The target is 6-carboxy-5,6,7,8-tetrahydropterin synthase.

Target sequence: MYYVTKIIHFCYGHRLLNYQGKCRDLHGHNGKVEVELEARQLDRRGMVRDFTEIKARLQQWIDTHLDHKMILRRDDPALAALRKLKEPLYVMEANPTAENLAKLIFDQTKRLGFPVRSVSLWETPSSFAAYHTSQD

Starting antibody Fv, with heavy (HC) and light (LC) chains each numbered sequentially: VH: QVQLVQSGAEVKKPGASVKVSCKAFGYTFDDYYIHWVRQAPGQGLEWVGWIRGFDGYTNYAQKFQGRVTMTRDTSISTAYMELSRLRSDDTAVYYCARSKSPAWPLDIWGQGTMVTVSS VL: DIQMTQSPSSVSASVGDRVTIACRASESIFKYLNWYQQRPGKAPQLLIYAASSLQSGVPSRFSGSGSGTDFTLTINSLQPEDFATYYCQQSYIAPLTFGGGTKLEIK

All structures and binding effects described here are predicted by computation, not measured in a laboratory.

## Mutant 1

Q: LC I93 rests against target R111 and L112. How does LC I93F fare compared with the starting design?

A: It is predicted to fare better and becomes the parent for the next mutation. The phenylalanine touches the same residues, and its broad ring probably covers their nonpolar parts more fully.

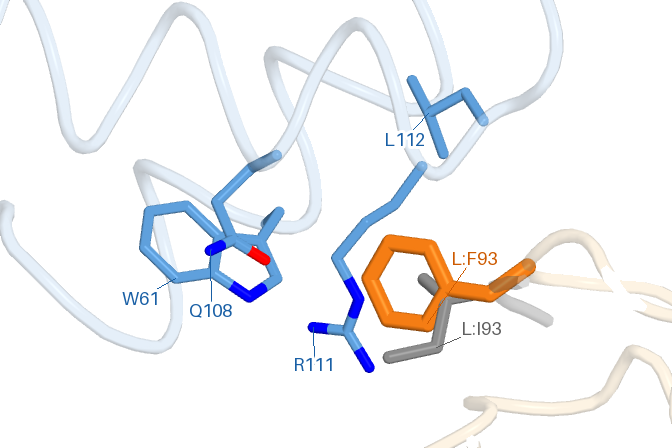
LC I93F near target W61, Q108, R111 and L112, with the old side chain gray, the new one orange and target residues blue. Only one of the repeated predictions is pictured each time, with dashes for its possible hydrogen bonds; only those that persist from model to model count as bonds in the text.

## Mutant 2

Q: HC A103 lies against target R57. Might HC A103N be expected to bind more poorly?

A: Yes, far poorer binding is expected. No reliable bound structure emerges, so the new contacts are unknown. Asparagine may be too large for this spot.

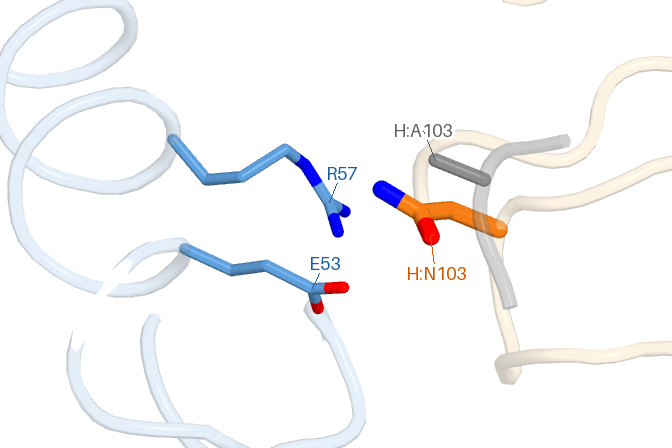
HC A103N near target E53 and R57.

## Mutant 3

Q: HC Y33 touches and hydrogen-bonds to target D50. Would you expect HC Y33H to destabilise the complex?

A: Yes, the modelled complex is destabilised. Histidine makes no lasting target contact, probably because it is too short to reach where the tyrosine hydroxyl does.

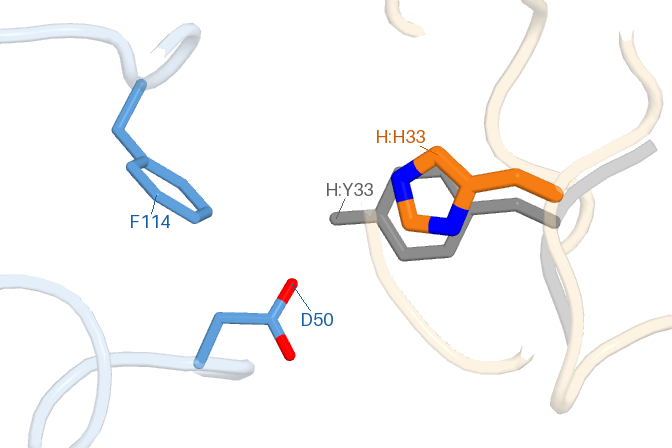
HC Y33H near target D50 and F114.

## Mutant 4

Q: LC F93 covers target R111 and L112. Does LC F93D cost anything in binding?

A: Yes, a large loss is predicted, and the antibody cannot be placed with confidence. A short, charged side chain is presumably a poor substitute for a ring against leucine.

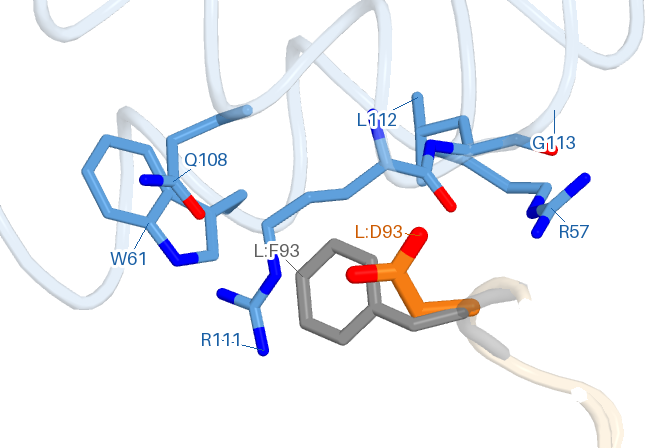
LC F93D laid onto the parent's pose, near target W61, R111 and L112.

## Mutant 5

Q: LC A94 shares a backbone-to-backbone hydrogen bond with target R111. Is LC A94V affinity-enhancing, affinity-reducing or neutral?

A: It is predicted to be affinity-enhancing and becomes the parent. Valine keeps that bond and also nestles against target R111 and G113, probably filling space that alanine leaves empty.

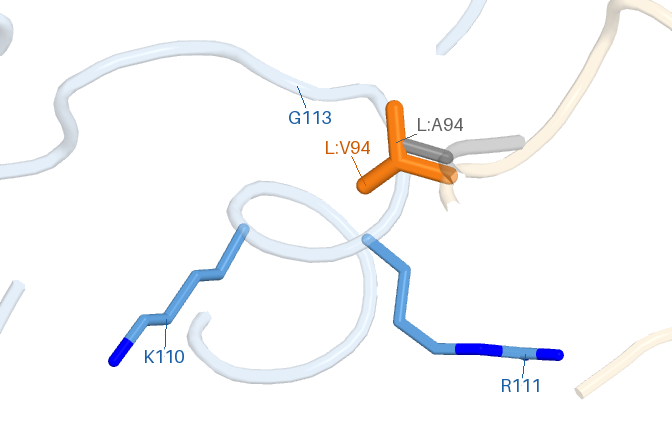
LC A94V near target K110, R111 and G113.

## Mutant 6

Q: This mutant combines HC Y32D, S101R and A103S with LC F93I. In the parent, HC Y32 grazes target R49, HC S101 hydrogen-bonds to target E53, HC A103 touches target R57, and LC F93 covers target R111 and L112. How does the mutant compare?

A: It is predicted to fare worse. HC D32 finds no steady partner, while HC R101 touches target E53 but sits near the positive target R49. HC S103 hydrogen-bonds to target E53 and still meets R57, and LC I93 keeps the ring's partners. Charge repulsion and the lost ring may both contribute.

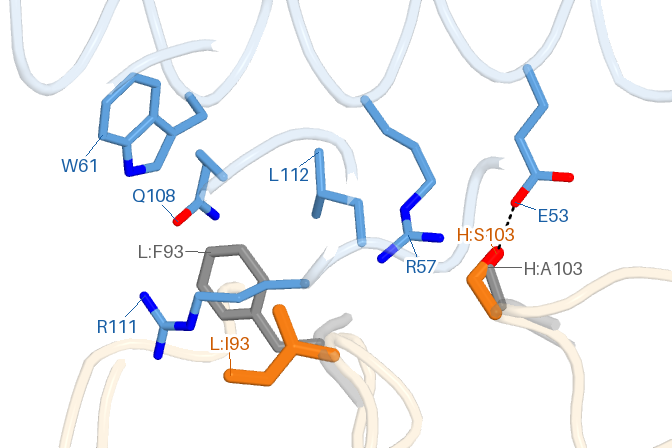
LC F93I and HC A103S near target E53, R57, R111 and L112.

## Mutant 7

Q: Here HC R52Y, F54D and A103G accompany LC Y92F. HC R52 touches target R49 and salt-bridges to target D50, and HC F54 lies on target Q41, L42 and D43. HC A103 touches target R57, while LC Y92 meets target R57 and L112, hydrogen-bonding with the former. Might this mutant bind more poorly?

A: No; it is expected to bind better and becomes the parent. HC Y52 stays on target R49 without the old salt bridge. HC D54, though near the negative target D43, gains a salt bridge to target R44 and a hydrogen bond to its backbone. The HC G103 backbone hydrogen-bonds to target E53, and LC F92 adds contact with target W61. The unchanged HC D55 now salt-bridges to target R49. Better pairing with the target's arginines may explain the gain, but no single mutation can be credited.

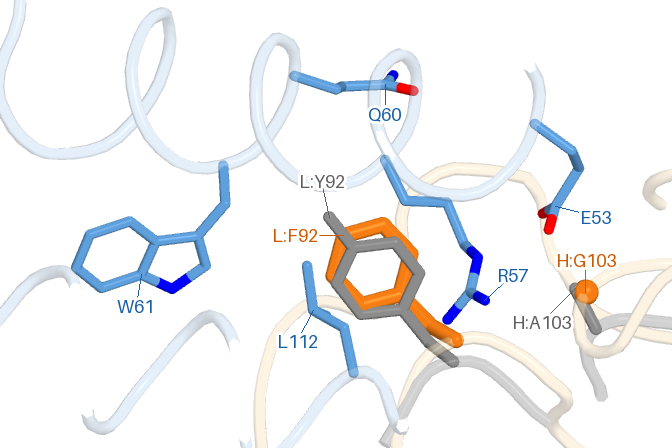
LC Y92F and HC A103G near target E53, R57, W61 and L112.

## Mutant 8

Q: HC D55 forms a salt bridge with target R49. Would you expect HC D55I to destabilise the complex?

A: Yes, a less stable complex is predicted. Isoleucine touches target Q41 instead, which apparently does not make up for the lost charge pair.

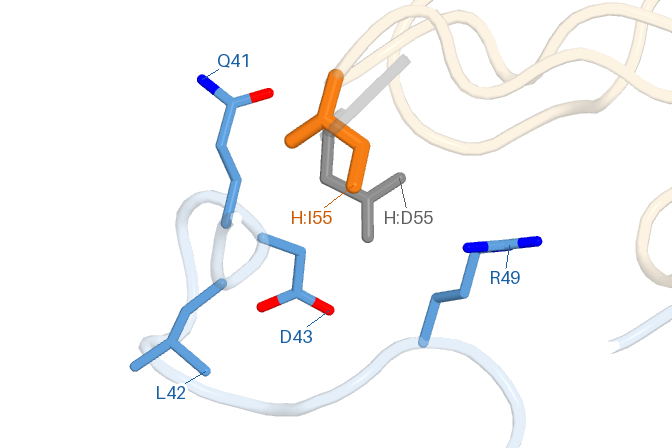
HC D55I near target Q41, L42, D43 and R49.

## Mutant 9

Q: Consider HC T28D, Y57W and P102N with LC F93W. HC T28 brushes target R44, and HC P102 brushes target E53 and R57. HC Y57 lies on target R49 and P115 and hydrogen-bonds to the target G113 backbone, while LC F93 covers target R111 and L112. Do these mutations cost any binding?

A: No; predicted binding holds about level, and the parent is retained. HC D28 salt-bridges to target R44, HC N102 hydrogen-bonds to target R57, and LC W93 also reaches target W61. HC W57 keeps the packing but loses the hydrogen bond, and HC G103 loses its bond to target E53. Gains and losses may cancel.

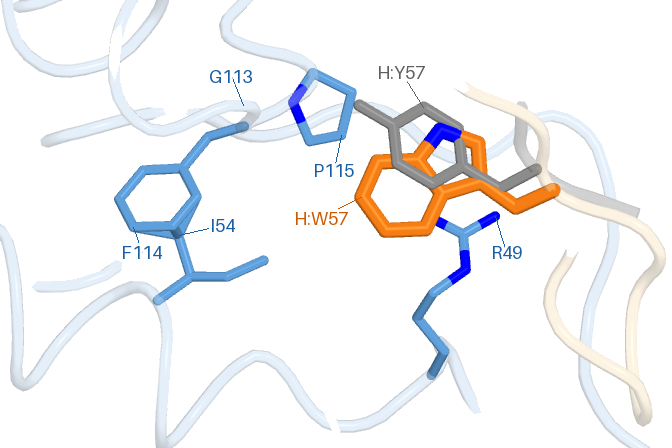
HC Y57W near target R49, G113 and P115.

## Mutant 10

Q: LC F93 sits on target R111 and L112. Would you classify LC F93E as affinity-enhancing, affinity-reducing or neutral?

A: It is computed to be strongly affinity-reducing. Glutamate hydrogen-bonds to target Q108 and salt-bridges to target R111, but leaves target L112, and LC E27 loses its own bridge to that arginine. The mutant seems to give up nonpolar packing merely to exchange charge partners.

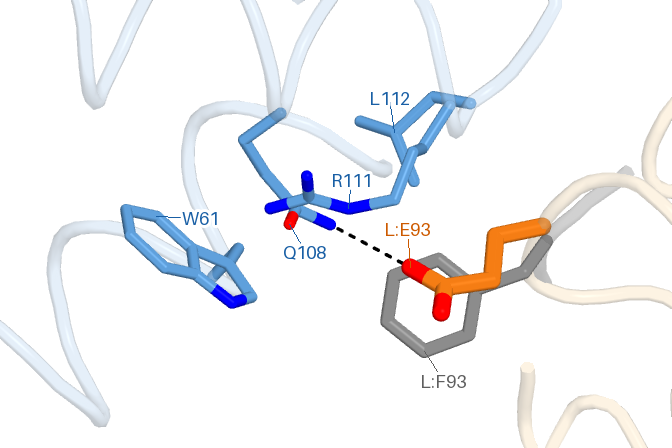
LC F93E near target W61, Q108, R111 and L112.

## Mutant 11

Q: HC D54 touches target D43 and holds target R44 by a salt bridge and a hydrogen bond. How does HC D54Y fare compared with the parent?

A: It fares worse in the prediction. Tyrosine lies on target L42 and D43 and hydrogen-bonds to the leucine's backbone. Losing target R44 probably outweighs any relief from separating neighbouring acids.

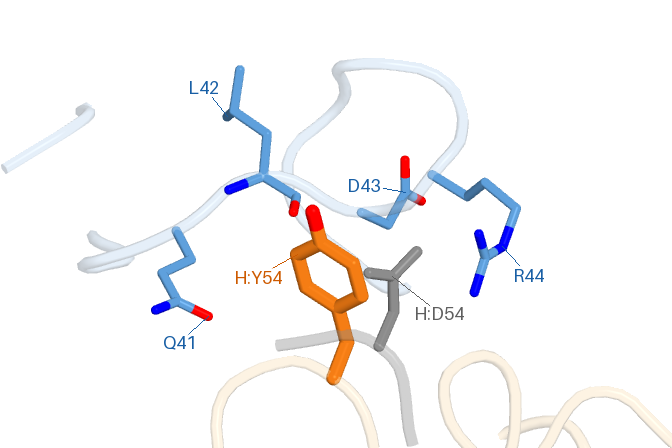
HC D54Y near target L42, D43 and R44.

## Mutant 12

Q: HC D55 pairs its charge with target R49. Might HC D55Y be expected to bind more poorly?

A: Yes, poorer binding is expected. The ring settles on target Q41 and L42. As with isoleucine, neutral bulk seems unable to replace the salt bridge.

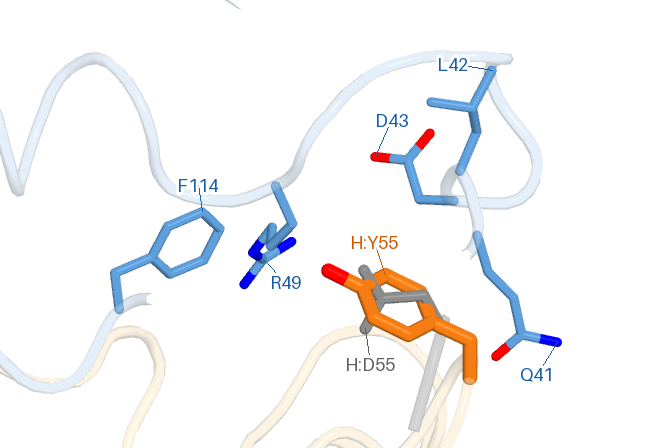
HC D55Y near target Q41, L42 and R49.

## Mutant 13

Q: This mutant joins HC D54F and G103A with LC F30N and F93I. HC D54 engages target D43 and R44, and the HC G103 backbone hydrogen-bonds to target E53. LC F30 lies across target Q60, W61 and T64, and LC F93 across target R111 and L112. Would you expect the complex to be destabilised?

A: Yes, severe destabilisation is predicted, with no dependable binding arrangement. Removing a salt bridge along with the LC rings is a plausible cause, though the mutations' effects cannot be separated.

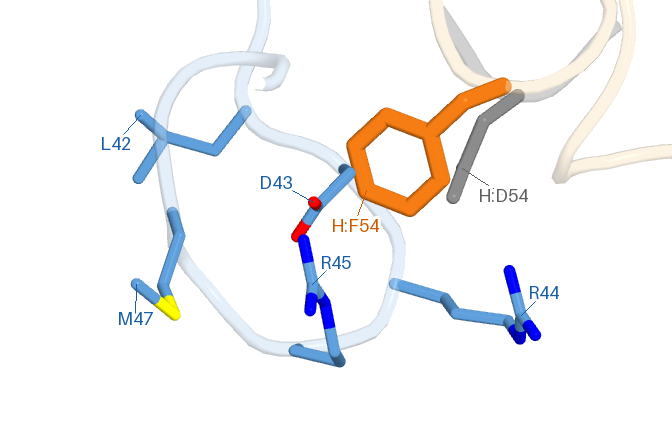
HC D54F laid onto the parent's pose, near target L42, D43 and R44.

## Mutant 14

Q: HC D30 leans on target R44. Does HC D30L cost anything in binding?

A: No; computed binding is about the same, and the parent stays. Leucine leans on the same arginine, suggesting that this contact does not depend on charge.

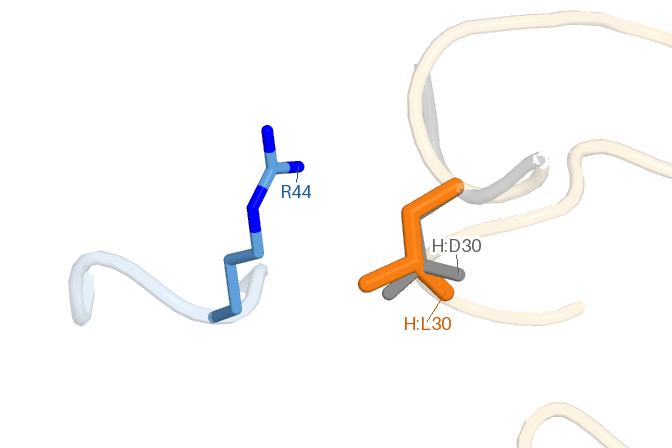
HC D30L beside target R44.

## Mutant 15

Q: LC F93 still contacts target R111 and L112. Repeated in the current parent, is LC F93D affinity-enhancing, affinity-reducing or neutral?

A: It is again predicted to be strongly affinity-reducing, and the bound structure is uncertain. The improvements elsewhere apparently cannot compensate for an acid here.

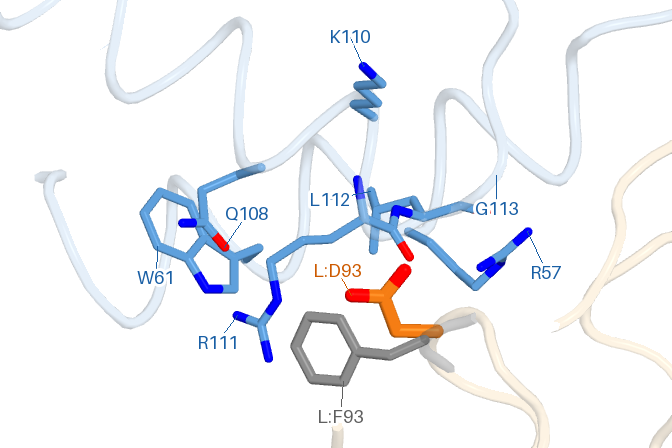
LC F93D laid onto the current parent's pose, near target W61, R111 and L112.

## Mutant 16

Q: LC F93Y adds a hydroxyl to the ring that touches target R111 and L112. How does this mutant fare compared with the parent?

A: It is predicted to fare about equally and is not carried forward. Tyrosine keeps the same partners, so the ring probably matters more than the hydroxyl.

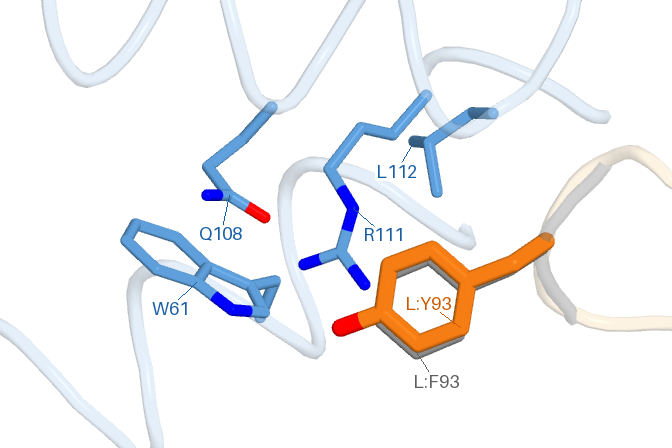
LC F93Y near target W61, Q108, R111 and L112.

## Mutant 17

Q: Take HC T28N and D54H with LC F92I and V94T. HC T28 grazes target R44, which HC D54 salt-bridges. LC F92 contacts target R57, W61 and L112, and LC V94 contacts target R111 and G113. Might this mutant bind more poorly?

A: Yes, much poorer binding is expected. Without a trustworthy pose, contacts cannot explain the result, though the loss of the HC acid and altered LC packing may contribute.

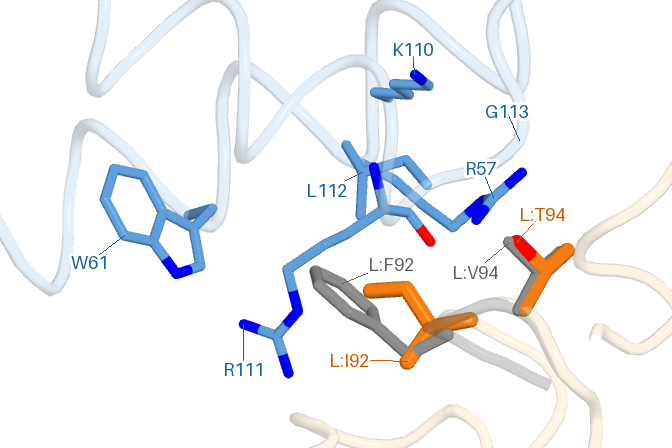
LC F92I and V94T laid onto the parent's pose, near target R57, W61, R111, L112 and G113.

## What the target wants

The best design is mutant 7, predicted to bind far better than the start. It carries HC R52Y, F54D and A103G, and LC Y92F, I93F and A94V.

Final sequence: VH: QVQLVQSGAEVKKPGASVKVSCKAFGYTFDDYYIHWVRQAPGQGLEWVGWIYGDDGYTNYAQKFQGRVTMTRDTSISTAYMELSRLRSDDTAVYYCARSKSPGWPLDIWGQGTMVTVSS VL: DIQMTQSPSSVSASVGDRVTIACRASESIFKYLNWYQQRPGKAPQLLIYAASSLQSGVPSRFSGSGSGTDFTLTINSLQPEDFATYYCQQSFFVPLTFGGGTKLEIK

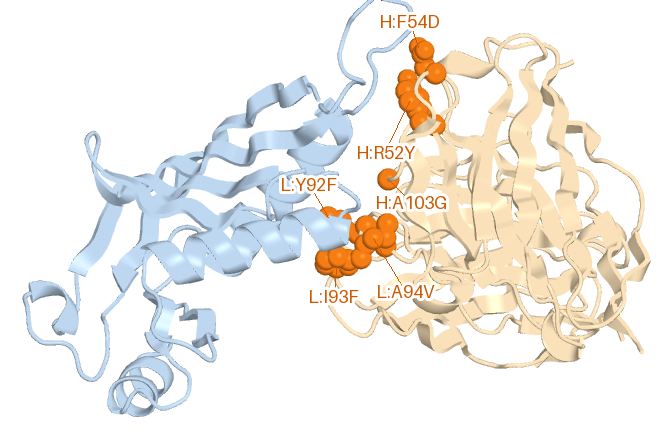
The whole final complex, with the target pale blue, the binder pale orange and side chains that differ from the start as orange spheres.

The predictions favor nonpolar packing by the third LC binding loop around target W61, R111, L112 and G113. Phenylalanine or tyrosine suits LC position 93, and valine improves on alanine at LC position 94. LC F30 and F92 extend this surface, though neither is tested alone.

On the HC, they favor aspartates at positions 54 and 55, paired with target R44 and R49, whereas HC position 30 accepts leucine as readily as an acid. A very small residue, glycine or alanine, appears to suit HC position 103 beside target E53 and R57. Tyrosine is preferred to histidine at HC position 33, although its hydrogen bond is absent from the best design.

The changes to avoid, according to these predictions, are an acid at LC position 93, asparagine at HC position 103, and bulky neutral replacements for HC D54 or D55.